# Nanobody mutations against a Corallococcus protease

The target is a protease from Corallococcus, or possibly one domain of it: MFVLLALGLGSAGCSAPNHQPIIHAGPRPLGSPSTPGGLKFEEGTVIQLQLEVTDEDNDEIFYRWSQQPPNPAGVFSDPHTATPTWTVPAPPDDPNQSILLYVEVEDHNGGVLVGQSPSLYILPKQQ

The starting binder is a 119-residue nanobody: EVQLVESGGGLVQPGGSLTLSCAASGFTFSLNYMAWYRQAPGKKRELVAGIYNGGSTRYMDSVKGRFTISRDNAKNSVYLQMNSLRAEDTAVYYCATLIWIDDDQETVWGQGTLVTVSS

This is the structural model for those sequences.
Amino acid sequence: MFVLLALGLGSAGCSAPNHQPIIHAGPRPLGSPSTPGGLKFEEGTVIQLQLEVTDEDNDEIFYRWSQQPPNPAGVFSDPHTATPTWTVPAPPDDPNQSILLYVEVEDHNGGVLVGQSPSLYILPKQQ
Amino acid sequence: EVQLVESGGGLVQPGGSLTLSCAASGFTFSLNYMAWYRQAPGKKRELVAGIYNGGSTRYMDSVKGRFTISRDNAKNSVYLQMNSLRAEDTAVYYCATLIWIDDDQETVWGQGTLVTVSS
């Protein structure tokens, strides 16, 4: 693979093909292990999400967070930022149903990658 | 070892149809996001369609209504049904999924299958 940075010299030059953004250190709850095992959170917990992204082309990066399945719905503080919080919803009827958080990472040049959190399981609120 | 093997590409006339297939191994297929990307000559690889672990789907605007992504968890396979093909759909199509390497998540690509739409 061959990458050349475009220079802002005002001349028409060959530029390298754009590359996708690179996702580092996430998406996951801050401080959680990166292993594939499920993570458990009590209903109502406010989870700080961790995500680091670099773009070899230095493009501006846009974010879109979502969850699957969409219900029971938690609440993102701002689904269009790199590191929102997510407030854990009430548990699903099936206690073994996991929730996965997804982030779509897009540059303005049509590069899109998707990140996927570890499986999240919801514990009922104590008391 | 994670492996993704695409098939089903070929030469087709505008307005025609193709079905792409991707056989996957080396990870827990039913828990993973699966996607199709494409790359035309001189262009950035772009997301065409994605399918989440629960079966929900998402499409780039230019293919909505023409392309359908689906998965068969029993066969560890993901498919892309492409209808009403246009010349601008000509590209190498890549199956993709996600793996964790320590704290990093990486996209894993297949070798690609060429789709050529030409009269």

The site centers on target strand residues L100, Y102, E104 and V112 through Q116, with loop residues such as G26, P27, R28 and P118 alongside. The nanobody meets it with all three CDRs and part of its framework. Numbering runs sequentially along each chain and follows no antibody scheme. All structures and binding effects described here are computed, not measured.

Trial 1. Q105→M, in CDR3, is predicted to improve binding over the starting design. The glutamine lies against target G115 and Q116 and hydrogen-bonds to the Q116 backbone. Methionine instead reaches target I23, while binder W100 picks up a bond to the Q116 backbone. A hydrophobic contact gained with that backbone still satisfied plausibly outweighs the losses elsewhere: binder Y37 leaves target L113, and binder N53 drops its bond to target Y102. This variant becomes the current lead.

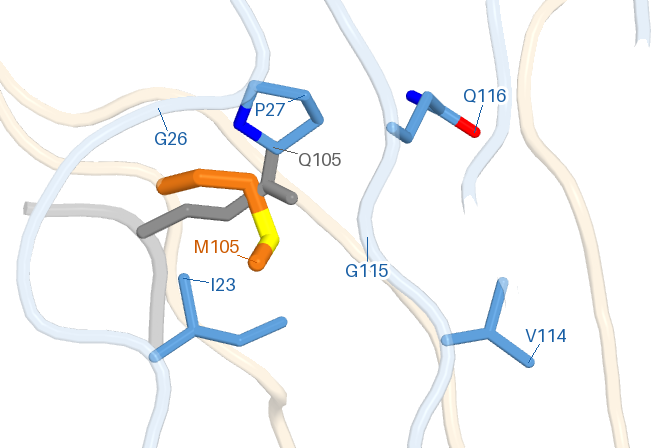
Q105→M near target I23, G115 and Q116, with the old side chain in gray, the new one in orange and target residues in blue. Only one of the repeated predictions is pictured each time, with dashes for its possible hydrogen bonds; the description keeps to bonds found in a majority of the models.

Trial 2. The pair L31→N/D104→R, in CDR1 and CDR3, gives a predicted gain. Both positions are peripheral. Residue 31 grazes target L100, and as asparagine also Y102 and Q116, while residue 104 only brushes target H24 in either form. Binder M105 now rests against target Q116, and binder K44 comes away from target N109. These small shifts do not explain the gain, and neither mutation can be credited alone. Both are carried forward.

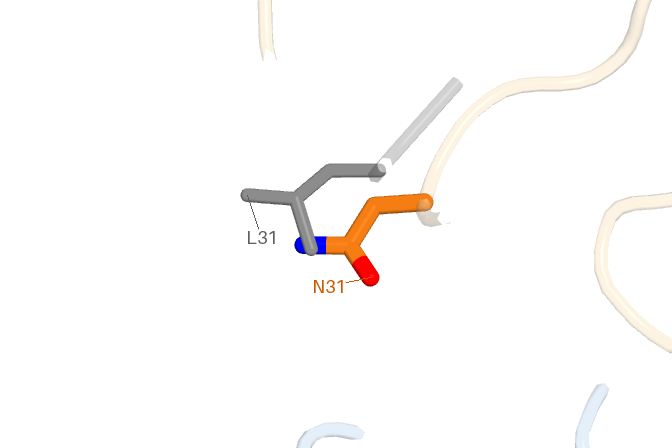
The L31→N mutation, with no target residue near enough to be drawn.

Trial 3. D103→S, in CDR3, is predicted to be neutral. In the current lead, D103 bonds to target R28 through its own main chain, and serine does the same, which may be why the charge is dispensable here. Binder Y52 gains contact with target V114, while binder S56 loses a hydrogen bond to target Q68. The aspartate stays.

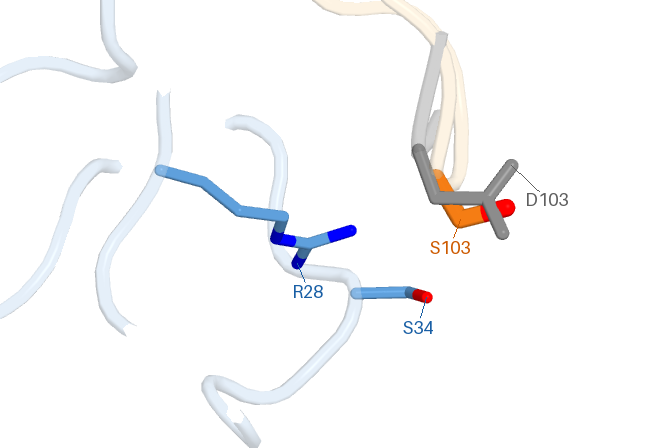
D103→S beside target R28 and S34.

Trial 4. With W100→Y in CDR3, the nanobody is less likely to bind, by the model. Tryptophan spans two target segments, G26 to R28 and Q116 to P118, and hydrogen-bonds to the Q116 backbone. Tyrosine holds on to R28, S117 and P118 and finds a bond to the P27 backbone, but gives up the rest. Its smaller ring seems unable to cover the same surface, even with a new bond from the binder's D103 main chain to target S34. W100 is retained.

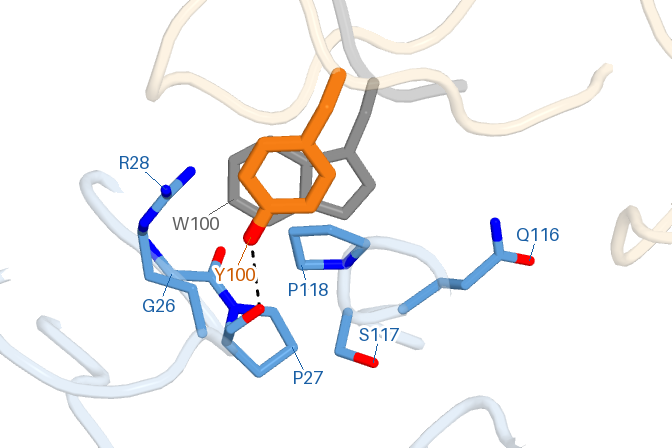
W100→Y among target G26 to R28 and Q116 to P118.

Trial 5. Y33→K, in CDR1, produces a large predicted loss. The tyrosine sits against target Y102 and V114, with its main chain bonded to target Q116. The lysine variant cannot be placed on the target with confidence, so its contacts are unknown. A flexible, charged side chain is presumably a poor substitute for a ring on this aromatic and aliphatic patch. The current lead stands.

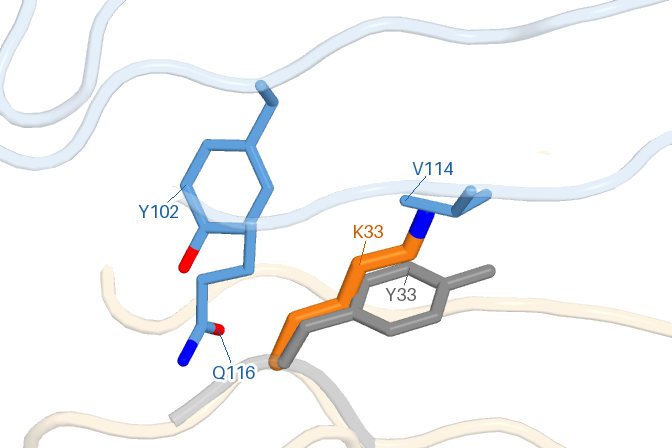
Y33→K laid onto the earlier design's pose, with target Y102, V114 and Q116.

Trial 6. Together, the CDR3 mutations D103→E/M105→D are predicted to be strongly deleterious. Residue 103 trades its main-chain bond to target R28 for one to the G26 backbone. Where methionine packs against target I23, G115 and Q116, aspartate only skims the surface, and binder L98 loses contact with target G115. A short, charged group in place of hydrophobic packing is a likely cost, although the two effects cannot be separated. Neither mutation is kept.

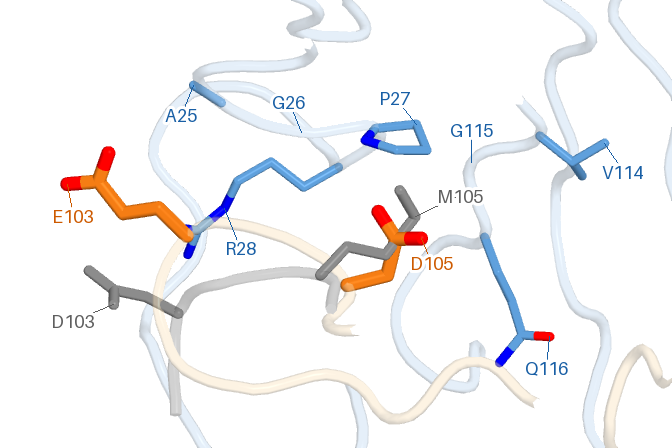
D103→E/M105→D with target A25 to R28 and V114 to Q116.

Trial 7. W100→H is computed to be unfavorable. Histidine preserves the hydrogen bond to the target's Q116 backbone and the contacts with S117 and P118, but no longer packs against G26, P27, R28 or Q116. The bond alone is apparently not enough, which points to the breadth of the indole as important. The current lead keeps its tryptophan.

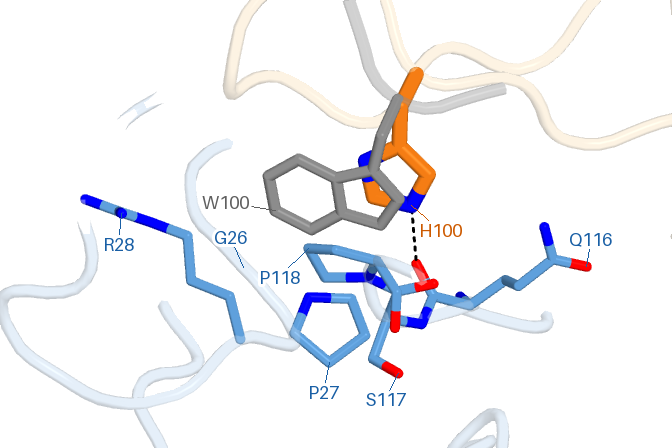
W100→H alongside target G26 to R28 and Q116 to P118.

Trial 8. L98→P, near the start of CDR3, is predicted to be beneficial. Leucine covers target V114, G115 and Q116 and makes a main-chain bond to Q116, whereas proline keeps only the packing against Q116. The compensation appears elsewhere: the binder's N31 main chain and N32 both bond to target Q116, and framework Y37 bonds to the target's V112 backbone. The compact, rigid proline may let the surrounding nanobody settle more closely onto the strand. It joins the current lead.

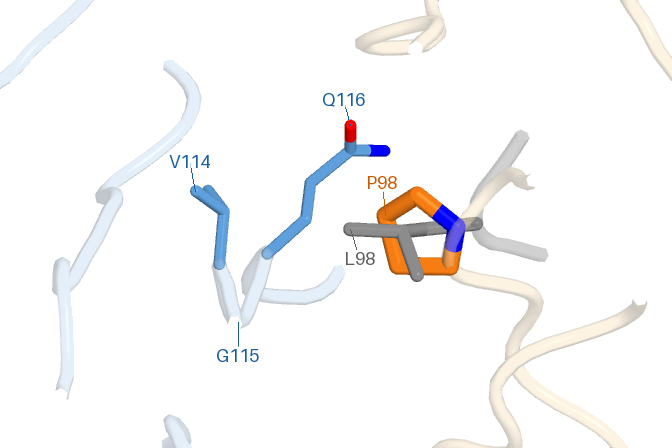
L98→P against target V114, G115 and Q116.

Trial 9. S56→T, in CDR2, leaves predicted binding about the same. Either side chain makes only glancing contact with target Q68, so the added methyl group seems to have little to engage at this edge of the interface. Serine remains.

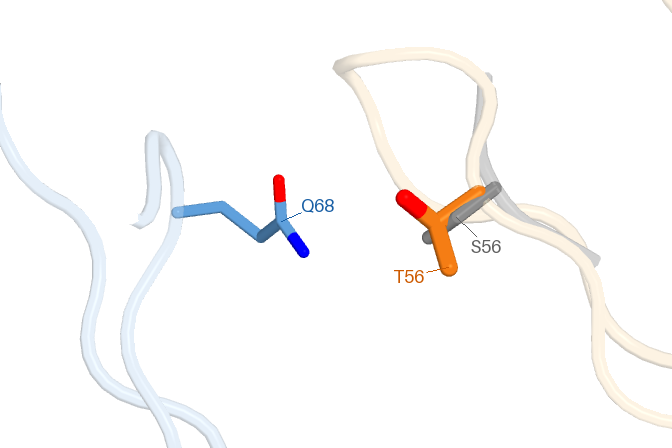
S56→T next to target Q68.

Trial 10. The CDR3 combination P98→N/D102→P is predicted to impair binding. Asparagine still contacts target Q116 and adds a bond to the V114 backbone, and binder W100 regains contact with target P27. However, the hydrogen bonds from binder N31, N32 and Y37 that arrived with P98 disappear. Proline at 102, which has no amide hydrogen, also loses the main-chain bond to target S34. Either mutation could contribute, and both are dropped.

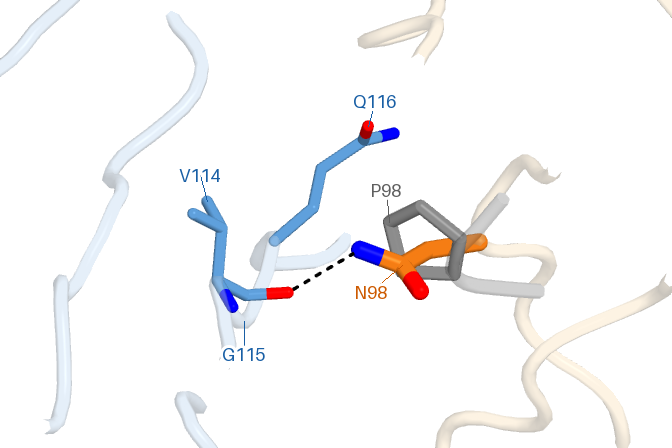
P98→N with target V114, G115 and Q116.

Trial 11. P98→K on its own is a predicted loss. Locally the lysine looks well accommodated, bonding to the target's V114 backbone and engaging Q116 through both packing and a main-chain bond. Binder Y33, Y52 and W100 gain contacts too. Yet the bonds from binder N31, N32 and Y37 vanish again, suggesting that this arrangement is worth more than the additions. Proline stays.

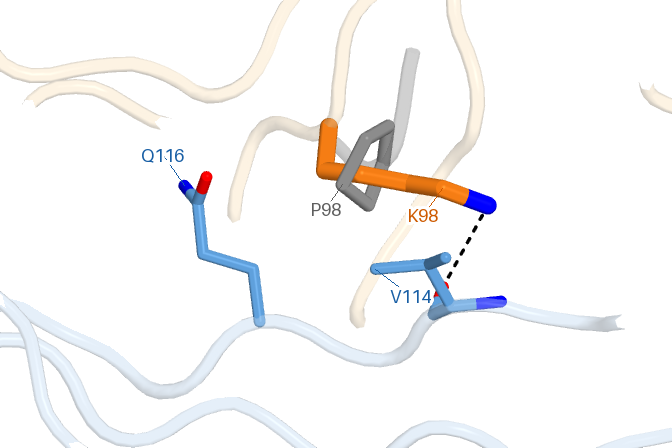
P98→K beside target V114 and Q116.

Trial 12. After P98→Y, the model rates the nanobody much less likely to bind. Tyrosine lies against target V114 and Q116 and bonds to the V114 backbone, while binder W100 and D103 add packing against target P27 and R28, respectively. The same bonds from binder N31, N32 and Y37 are lost. The contacts do not show why this penalty is larger, though the bulky ring may be harder to fit. The current lead is unchanged.

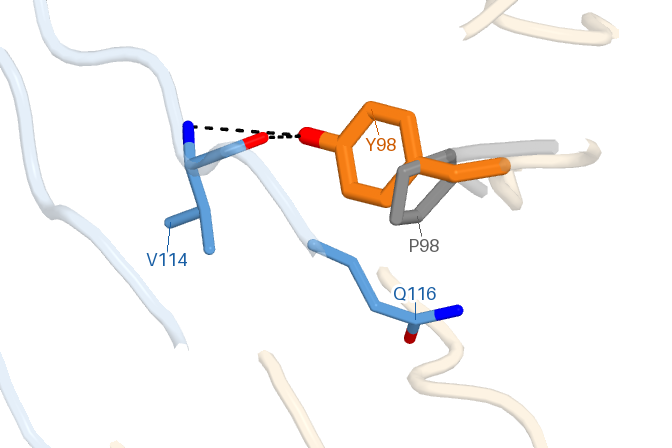
P98→Y near target V114 and Q116.

Trial 13. Y52→I, in CDR2, is predicted to be deleterious. Isoleucine still contacts target Q68 and Y102 but cannot make the tyrosine's hydrogen bond to target E104. Farther off, binder N31 loses its bond to target Q116, and binder W100 gains contact with target P27. From this trial alone, the cost could lie in the missing hydroxyl or in exchanging a flat ring for a branched chain. Tyrosine is kept.

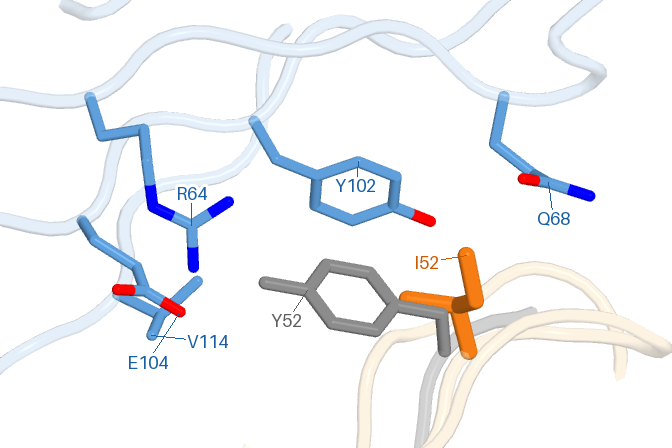
Y52→I among target R64, Q68, Y102, E104 and V114.

Trial 14. W100→L is predicted to impair binding. The tryptophan contacts target G26, R28, S117 and P118 and bonds to the Q116 backbone, but leucine makes no consistent contact with the target. Nearby, binder D102 loses its main-chain bond to target S34. Hydrophobicity without the indole's reach and hydrogen-bond donor appears insufficient, and the mutation is set aside.

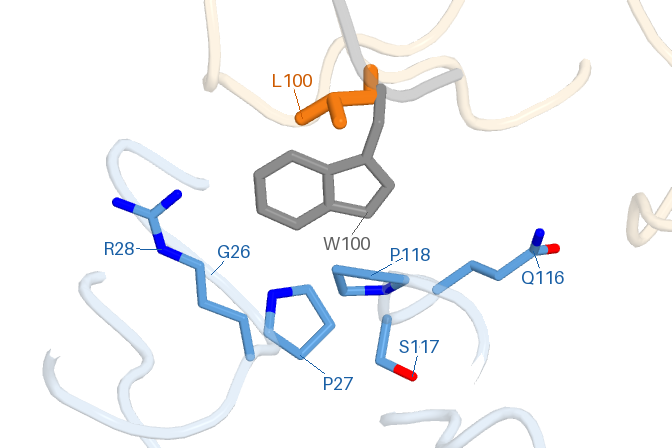
W100→L with target G26 to R28 and Q116 to P118.

Trial 15. For D102→H, in CDR3, the computed effect is essentially nil. The aspartate's main chain bonds to target S34, whereas histidine only brushes that residue. This peripheral bond therefore seems to contribute little. The current lead retains D102.

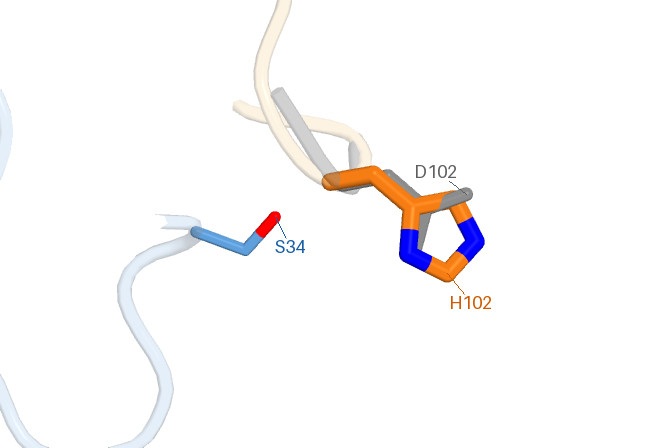
D102→H next to target S34.

Trial 16. Y52→F is predicted to be neutral. Phenylalanine keeps the packing against target Q68 and Y102 and loses the bond to target E104. Since isoleucine also lacks that bond and fares worse, the aromatic ring probably matters more than the hydroxyl. With no predicted gain, tyrosine stays.

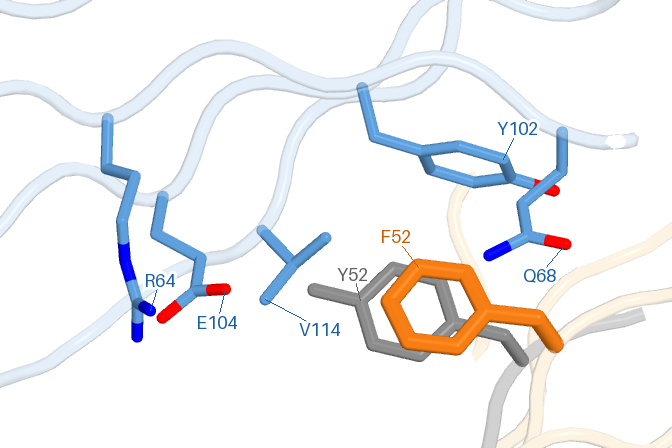
Y52→F surrounded by target R64, Q68, Y102, E104 and V114.

The best design overall emerges from trial 8 and carries L31→N/L98→P/D104→R/Q105→M. Its interface is modelled with confidence, and it shows a large predicted gain over the start.

Its sequence is: EVQLVESGGGLVQPGGSLTLSCAASGFTFSNNYMAWYRQAPGKKRELVAGIYNGGSTRYMDSVKGRFTISRDNAKNSVYLQMNSLRAEDTAVYYCATPIWIDDRMETVWGQGTLVTVSS

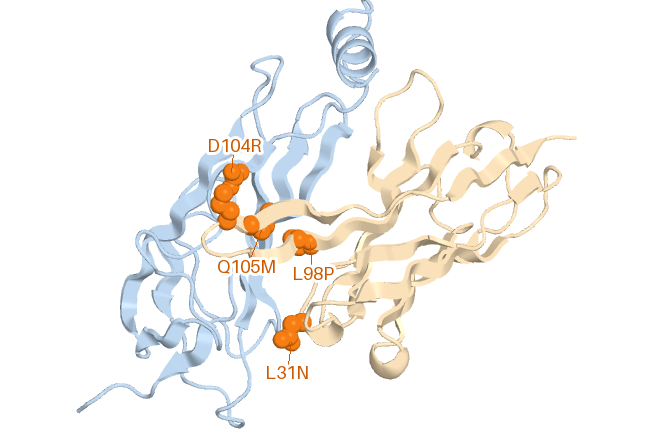
The whole final complex, with the target in pale blue, the binder in pale orange and side chains that differ from the start as orange spheres.

For this target, the predictions favor aromatic side chains at three binder positions. Position 100 prefers tryptophan, which bridges the target loops around R28 and P118 while bonding to the Q116 backbone. Position 33 is suited by tyrosine, lying against target Y102 and V114, although lysine is the only alternative tried. Position 52 accepts tyrosine or phenylalanine against target Q68 and Y102.

Near target Q116, they favor methionine at binder position 105, where it also reaches target I23, and proline at 98. That proline touches little itself but comes with hydrogen bonds from binder N31 and N32 to target Q116 and from binder Y37 to target V112. N31 and R104 are supported only as a pair, and binder positions 56, 102 and 103 tolerate the single mutations tried.

The models argue against smaller side chains at binder position 100, lysine at 33, isoleucine at 52 and probably aspartate at 105, which is tested only alongside another mutation. They also disfavor asparagine (likewise tested in a pair), lysine and tyrosine at 98, where extra local contacts come with the loss of hydrogen bonds elsewhere in the interface.